Nanobody mutations against archaeal Spt4

The target is the archaeal transcription elongation factor Spt4: MPKVKACKRCRALTQGDVCPLCGSRDLTFNWEGVVAVLDPERSEVAKRLGYERSGLYALRVAEE

The starting nanobody, numbered sequentially along the chain rather than by an antibody scheme: EVQLVESGGGLVQAGGSLRLFCAASGFTIDDYIMAWLRQAPGKRREWVALIASGIPPFYADSVKDRFTISRDNAKNTVSLQMNSLKPEDTAIYFCARYSGNEFDLWGQGTQVTVSS

Co-folded model of the target and the binder:
């Protein structure tokens, strides 16, 4: 069963080995929280967190 | 053919409960992040809950502690138990599959109406 990871670069959630948004392989299982961005142009939360594209994102990614 | 079909919607008084079901065909729900979203009249669609293998379920703050997402892999269904319903929960509820960076498969939705 694929496990959900977060991209350390853009925080996108994915079950794959490559971030679907930026192509990074720098993924971590050490993340928490979910931010769902359905309309990034009108989401104050997305703007403050830097989420420019729709998708599911980790709220926080550990620096470890 | 891949398909999601929601059911279980209806009219319920505030404070009541309702259970929604999402039947998936053409794929195995255990392989994906599955979610419930909703759209109230005149409002934008919002995420409600998600379920995936290997992590706890996650919920939007507005429904946390009142809604419970679950799945039945043998029946290939996702469910949403909704308790302590409020008029603000009135919406069309959609089951969706998340793959890559998008919800790539949606059901037609089931209406939930909470009267005051």
């Amino acid at each position: 069963m694929p496990k959900v990871k977060a991209c350390k670069r853009c925080r996108a959630l994915t079950q794959g080995d490559v971030c679907p948004l930026c192509g990074s392989r720098d993924l971590t299982f050490n993340w928490e929280g979910v931010v769902a961005v359905l309309d990034p142009e009108r989401s104050e939360v997305a703007k403050r967190l830097g989420y420019e594209r729709s998708g599911l994102y980790a709220l926080r990614v550990a620096e470890e | 053919e891949v398909q999601l079909v929601e059911s279980g919607g209806g009219l319920v008084q505030a404070g009541g409960s309702l259970r929604l079901f999402c039947a998936a065909s053409g794929f195995t729900i255990d392989d994906y992040i599955m979610a419930w979203l909703r759209q109230a009249p005149g409002k934008r669609r919002e995420w409600v809950a998600l379920i995936a293998s290997g992590i706890p379920p996650f919920y939007a703050d507005s429904v946390k502690d009142r809604f419970t997402i679950s799945r039945d892999n043998a029946k290939n269904t996702v469910s949403l138990q909704m308790n302590s319903l409020k008029p603000e929960d009135t919406a069309i509820y959609f089951c969706a599959r998340y793959s890559g960076n998008e919800f790539d498969l949606w059901g037609q939705g089931t209406q939930v109406t909470v009267s005051s």

All structures and effects on binding here are computed, not measured, and reflect how a structure prediction model judges each interface.

The first candidate, I33V, is predicted to impair binding severely. In the starting design, which serves as the template, Ile33 of CDR1 rests against the target's Val4. With valine, no reliable complex is modelled. Valine keeps the branching but is one carbon shorter, so this contact may depend on reach. The template stays as it is.

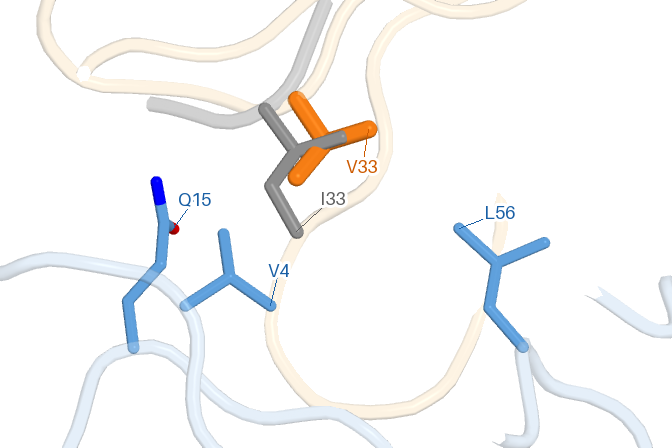
I33V near the target's Val4, Gln15 and Leu56, with the old side chain gray, the new one orange and target residues blue. Only one of the repeated predictions is pictured each time, with dashes for its possible hydrogen bonds; a bond that most other predictions lack is treated as absent in the text.

I33V/Y98R also ranks far worse than the template. Tyr98, in CDR3, normally lies against the target's Gly55 and Leu56 and hydrogen bonds to the Leu56 backbone. The candidate has no dependable pose, but since I33V does that alone, the arginine cannot be judged here.

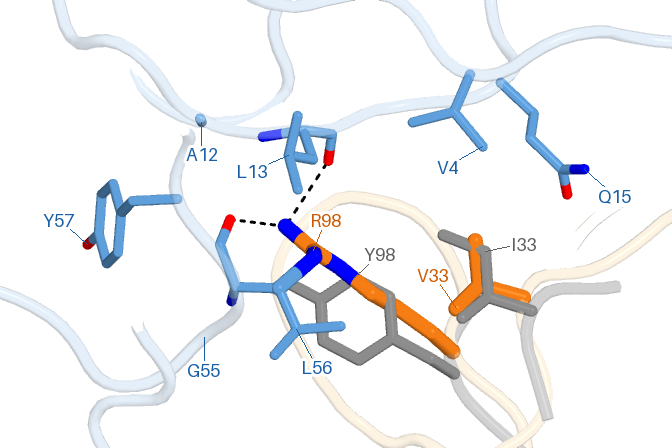
I33V/Y98R with the target's Val4, Leu13, Gln15, Gly55 and Leu56.

With D30F/Y32A/I33T/Y98S, predicted binding is greatly reduced. In the template, Asp30 touches the target's Met1 and Tyr32 only grazes its Gln15. Small polar side chains now replace Ile33 and Tyr98, plausibly taking away packing surface, but the placement is uncertain and no one mutation can be blamed.

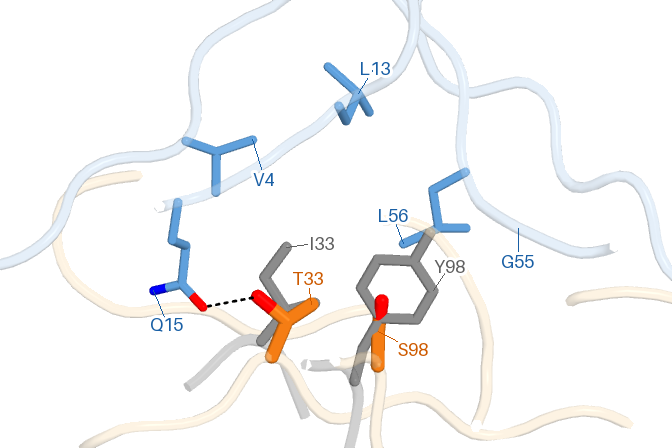
I33T and Y98S with the target's Val4, Gln15, Gly55 and Leu56.

L50F/S53D/I55F/N101S is computed to be strongly unfavorable. In CDR2, Leu50 contacts the target's Val34, Ser53 its Met1, and Ile55 its Val4 and Trp31, while Asn101 of CDR3 sits against the target's Pro20 and Leu21. The added rings could crowd the CDR2 face, though without a trustworthy pose that is a guess.

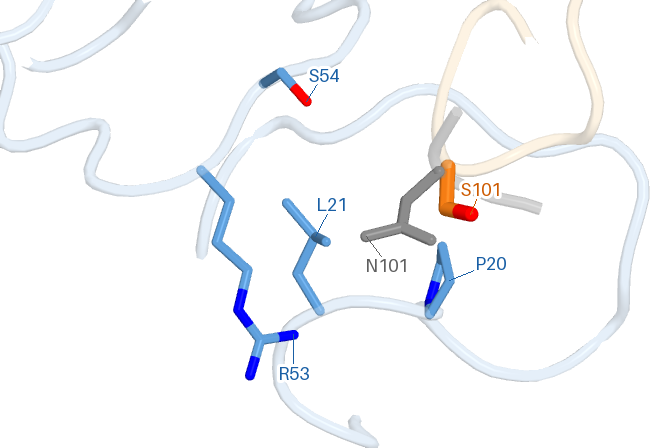
N101S beside the target's Pro20, Leu21, Arg53 and Ser54.

Y98K ranks far worse, and the model cannot place the nanobody with confidence. This single mutation shows that position 98 matters. A flexible, charged lysine is probably a poor substitute for a flat ring lying over the target's Gly55 and Leu56, with its hydroxyl held in position for hydrogen bonding.

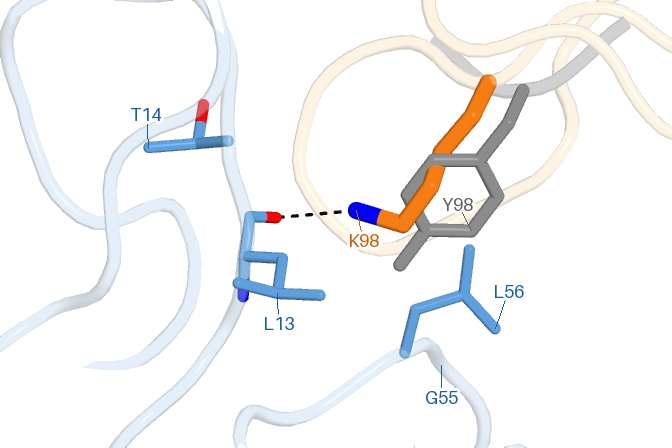
Y98K with the target's Leu13, Thr14, Gly55 and Leu56.

Y98W sharply reduces predicted binding, again leaving no credible pose. An aromatic ring is thus not enough. Tryptophan is wider than tyrosine and lacks its hydroxyl, so the site at the target's Gly55 and Leu56 seems to select for shape, hydrogen bond geometry or both.

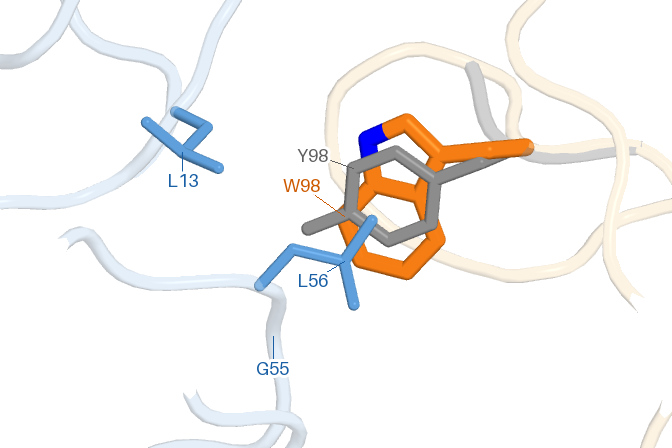
Y98W with the target's Leu13, Gly55 and Leu56.

D30Y/Y32H/F58E/F103W is predicted to impair binding. Tyr30 still meets the target's Met1, His32 still only brushes its Gln15, and Trp103 of CDR3 covers its Leu38 and Leu56 as phenylalanine does. The visible difference is in CDR2, where Phe58 lies on the target's Trp31, Gly33 and Val34, and glutamate loses Trp31. Trading a ring for a charge on this nonpolar patch is a likely cost, though it is not isolated.

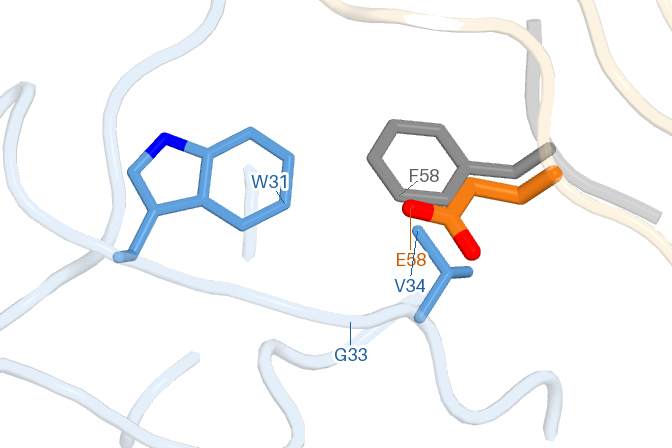
F58E with the target's Trp31, Gly33 and Val34.

D30L improves predicted binding. Both the old and new side chains at this CDR1 position contact the target's Met1, so the partner is the same and the chemistry differs. Leucine presumably suits methionine better than a carboxylate, which must shed water to pack there. This candidate becomes the template.

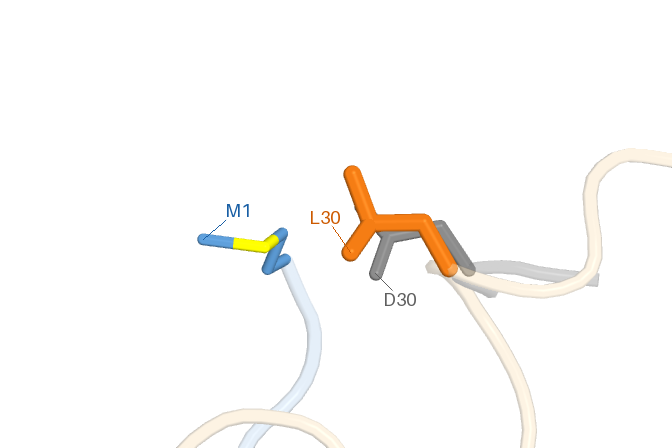
D30L beside the target's Met1.

F58A ranks worse than the new template. Alanine retains the target's Val34 but no longer reaches Trp31 or Gly33. As with glutamate, removing the ring goes with losing Trp31, which suggests that a broad, flat side chain is useful for spanning this patch. Phe58 stays.

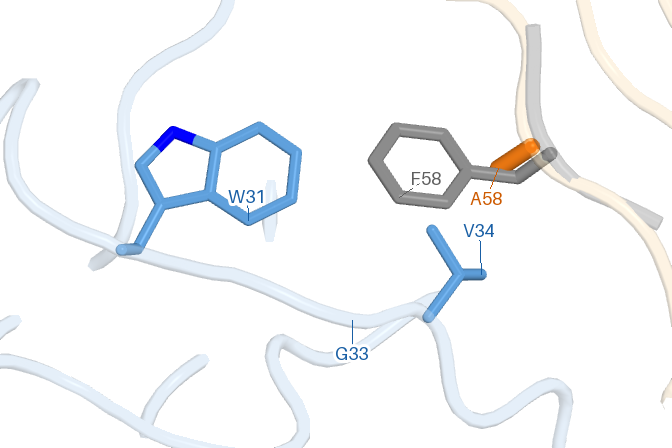
F58A with the target's Trp31, Gly33 and Val34.

For N101D, predicted binding is much reduced. Asparagine touches the target's Pro20 and Leu21, whereas aspartate keeps only Pro20, and a new contact between the nanobody's Ile33 and the target's Leu56 does not compensate. The two side chains are nearly the same size, so the likely problem is a negative charge beside nonpolar residues, or the loss of the amide as a hydrogen bond donor.

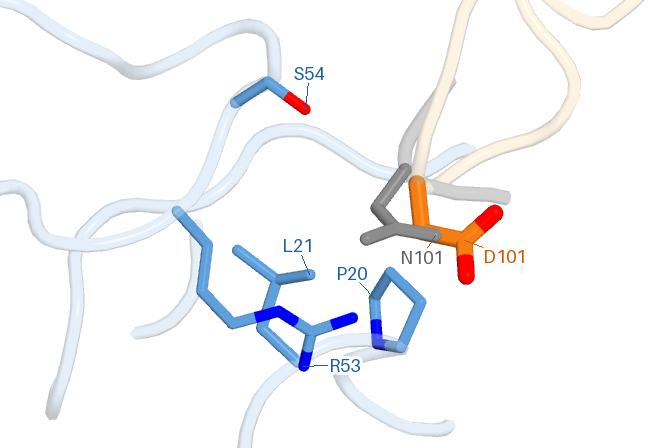
N101D with the target's Pro20, Leu21, Arg53 and Ser54.

I29V/D31L/I33M/F58H is computed to be favorable. Position 29 has no stable target contact before or after. Asp31 only skims the target's Pro2 and Gln15, while Leu31 settles against its Met1 and Pro2. Met33 keeps the contacts that isoleucine makes in the template, with the target's Val4 and Gln15, and His58 preserves a ring over its Trp31, Gly33 and Val34. Elsewhere, the nanobody's Leu50 gains the target's Leu56, and Asn101 hydrogen bonds to the backbone of the target's Ser54.

More nonpolar cover for the target's N-terminus is an appealing explanation, but the credit belongs to the group. All four mutations enter the template.

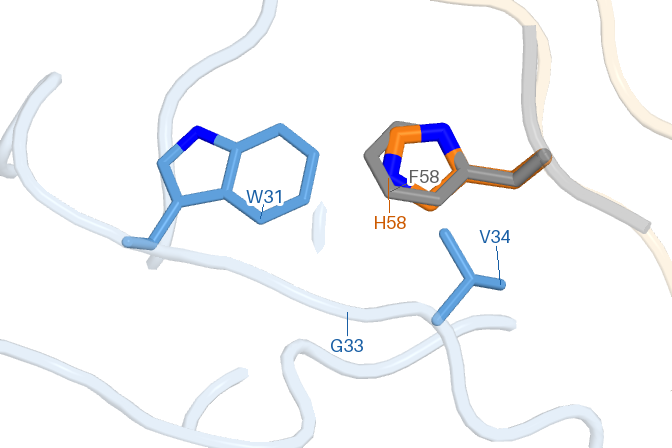
F58H with the target's Trp31, Gly33 and Val34.

L31I/L50T/I55V/F103W ranks far below this template and yields no reliable complex. It alters the side chains facing the target's Met1 and Pro2 (position 31), Leu56 (50), Val4 and Trp31 (55), and Leu38 and Leu56 (103). Several substitutions look conservative, but their shape changes may add up. The cause remains unresolved.

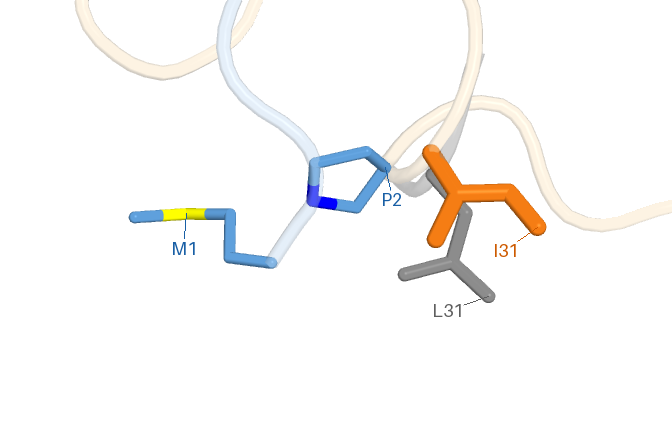
L31I with the target's Met1 and Pro2.

M33Y/H58V/Y98F/G100M is predicted to impair binding heavily. It puts a bulky ring where Met33 meets the target's Val4 and Gln15, removes the ring at 58, deletes the Tyr98 hydroxyl, and adds a side chain where Gly100 lightly touches the target's Pro20. With no settled pose and so many changes, this does not test the hydroxyl by itself.

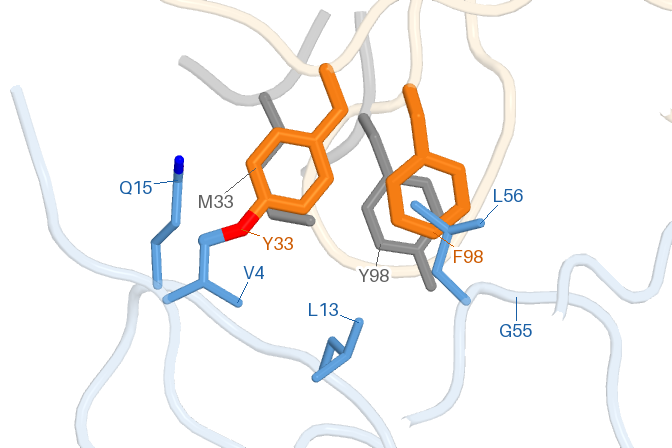
M33Y and Y98F with the target's Val4, Gln15, Gly55 and Leu56.

F103L reduces predicted binding by a large margin. Phenylalanine bridges the target's Leu38 and Leu56, but leucine loses Leu56 and hardly reaches Leu38. The effect spreads: the nanobody's Leu31, His58 and Tyr98 lose the target's Met1, Trp31 and Gly55, respectively. New contacts from Met33 to the target's Leu56, and from Asn101 to its Gly55 and Leu13 backbone, do not make up for this. The large ring seems to help seat the whole nanobody.

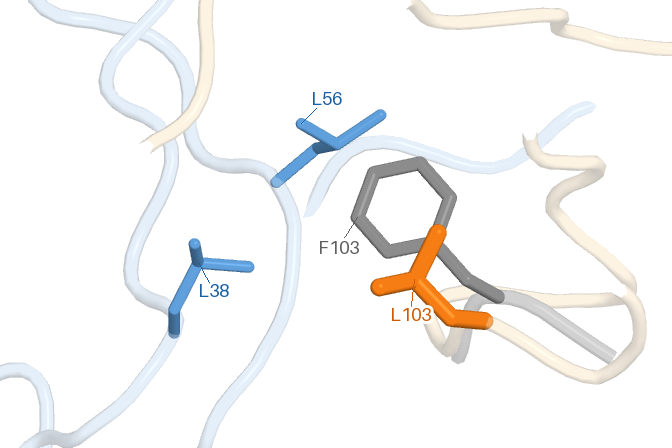
F103L with the target's Leu38 and Leu56.

L30Y/N101V is computed to be very unfavorable. Tyr30 retains the target's Met1, but neighboring Leu31 loses it. Val101 keeps the target's Pro20 while giving up Leu21 and the hydrogen bond to the Ser54 backbone, and framework Arg45 picks up the target's Leu38. A branched side chain may fit poorly at 101, although the tyrosine could share the blame.

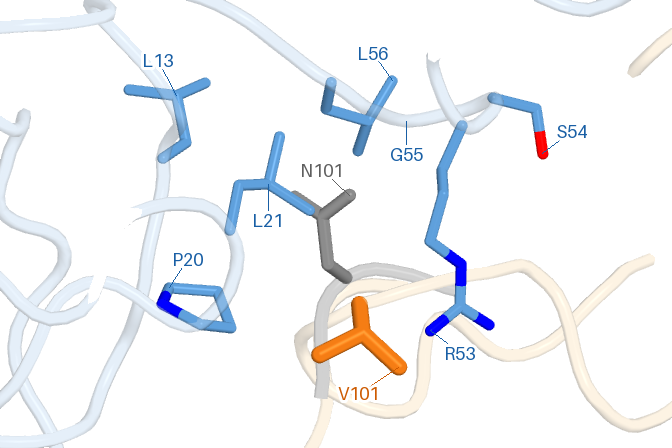
N101V with the target's Pro20, Leu21, Ser54 and Gly55.

Predicted binding falls steeply with L30T/L50N/A52N/I55A, and the pose is uncertain. Smaller or more polar residues replace Leu30, Leu50 and Ile55, which contact the target's Met1, Leu56, and Val4 and Trp31, respectively. Ala52, just within reach of the target's Val4, grows into an amide. A general loss of nonpolar packing is plausible, but the effects cannot be separated.

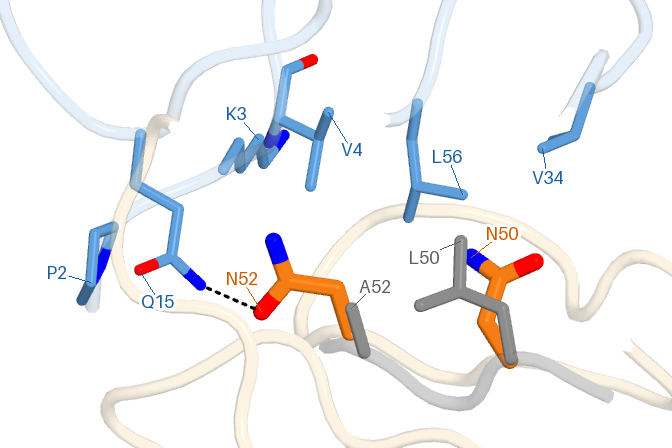
L50N and A52N with the target's Lys3, Val4, Val34 and Leu56.

L31K/M33Q/H58M/F103Q ranks much worse, with no convincing placement. Charged or polar groups now take the positions facing the target's Met1 and Pro2, Val4 and Gln15, and Leu38 and Leu56, and the ring over its Trp31 is gone. Given F103L, losing Phe103 might be enough, though any of the others could contribute.

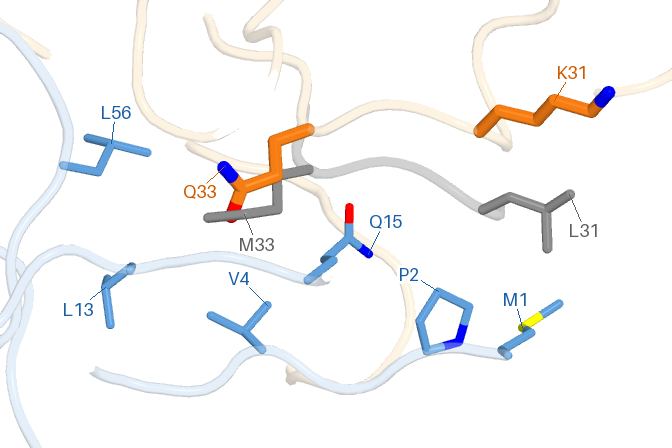
L31K and M33Q with the target's Met1, Pro2, Val4 and Gln15.

I55T/N101G is predicted to improve binding. Thr55 keeps the target's Trp31 but releases its Val4. Gly101 gives up asparagine's packing and hydrogen bond, and only brushes the target's Pro20, Leu21, Ser54 and Gly55. The gains appear elsewhere: the nanobody's Ser53 forms a backbone-to-backbone hydrogen bond with the target's Val4, and framework Arg44 hydrogen bonds to the backbone of the target's Arg42.

Smaller side chains may let the loops settle more comfortably. That would fit the poor showing of aspartate and valine at 101, but neither mutation is tested alone. Both are carried into the template.

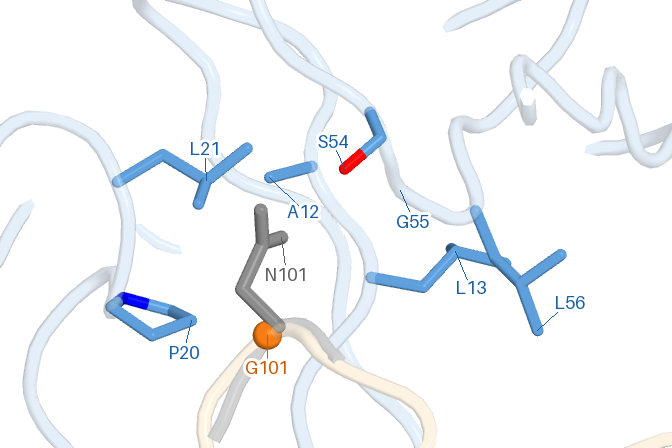
N101G with the target's Pro20, Leu21, Ser54 and Gly55.

Y98R on this template is computed to be strongly unfavorable, and no reliable pose emerges. Arginine is now tested without I33V. Although it can donate hydrogen bonds, it apparently cannot reproduce tyrosine's fit against the target's Gly55 and Leu56, in line with lysine and tryptophan. Tyr98 stays.

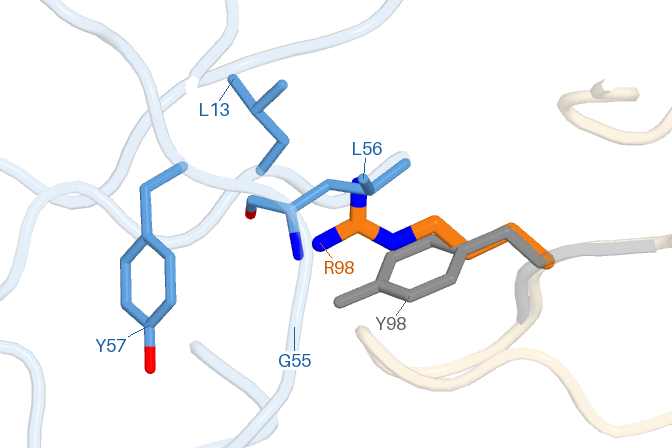
Y98R laid onto the template's pose, with the target's Leu13, Gly55, Leu56 and Tyr57.

The best design carries I29V/D30L/D31L/I33M/I55T/F58H/N101G. Its predicted binding is greatly improved over the start, and its interface is modelled with confidence.

Its sequence is: EVQLVESGGGLVQAGGSLRLFCAASGFTVLLYMMAWLRQAPGKRREWVALIASGTPPHYADSVKDRFTISRDNAKNTVSLQMNSLKPEDTAIYFCARYSGGEFDLWGQGTQVTVSS

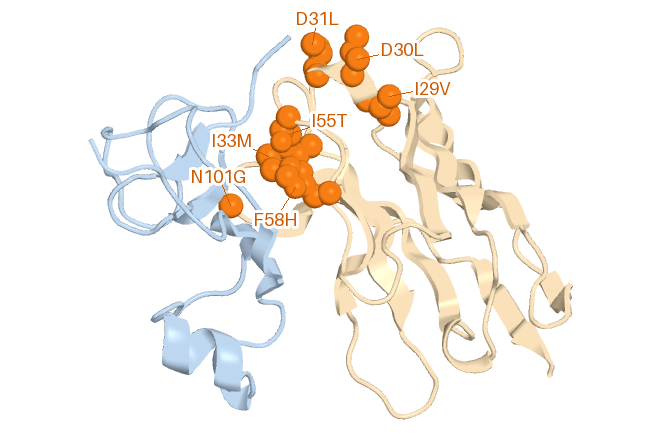
The final complex, with the target pale blue, the nanobody pale orange and side chains that differ from the start as orange spheres.

The predictions favor a largely nonpolar face centered on the target's Leu56, which the nanobody's Leu50, Tyr98 and Phe103 all contact. Position 98 is best left as tyrosine, covering the target's Gly55 and hydrogen bonding to the Leu56 backbone. Position 103 appears to need a large ring that also reaches the target's Leu38.

Toward the target's N-terminus, they favor leucine over aspartate at 30 for packing on Met1. Leu31 joins it there and also makes a backbone hydrogen bond with the target's Gln15, while isoleucine or methionine at 33 reaches its Val4 and Gln15. Position 58 does best with a ring, phenylalanine or histidine, across the target's Trp31, Gly33 and Val34. Threonine at 55 and glycine at 101 are favored as a pair, accompanied by the backbone bond between Ser53 and the target's Val4.

The framework contributes too, though it is never mutated. Leu37 meets the target's Leu38, Trp47 lies on its Val34 and Ala36, and Arg44 forms a salt bridge with its Asp39 while sitting close to the like-charged Arg42.

The predictions argue most clearly against lysine, arginine or tryptophan at 98, leucine at 103, valine at 33, aspartate at 101 and, less severely, alanine at 58. A substitution that merely looks conservative is no safe bet on this surface.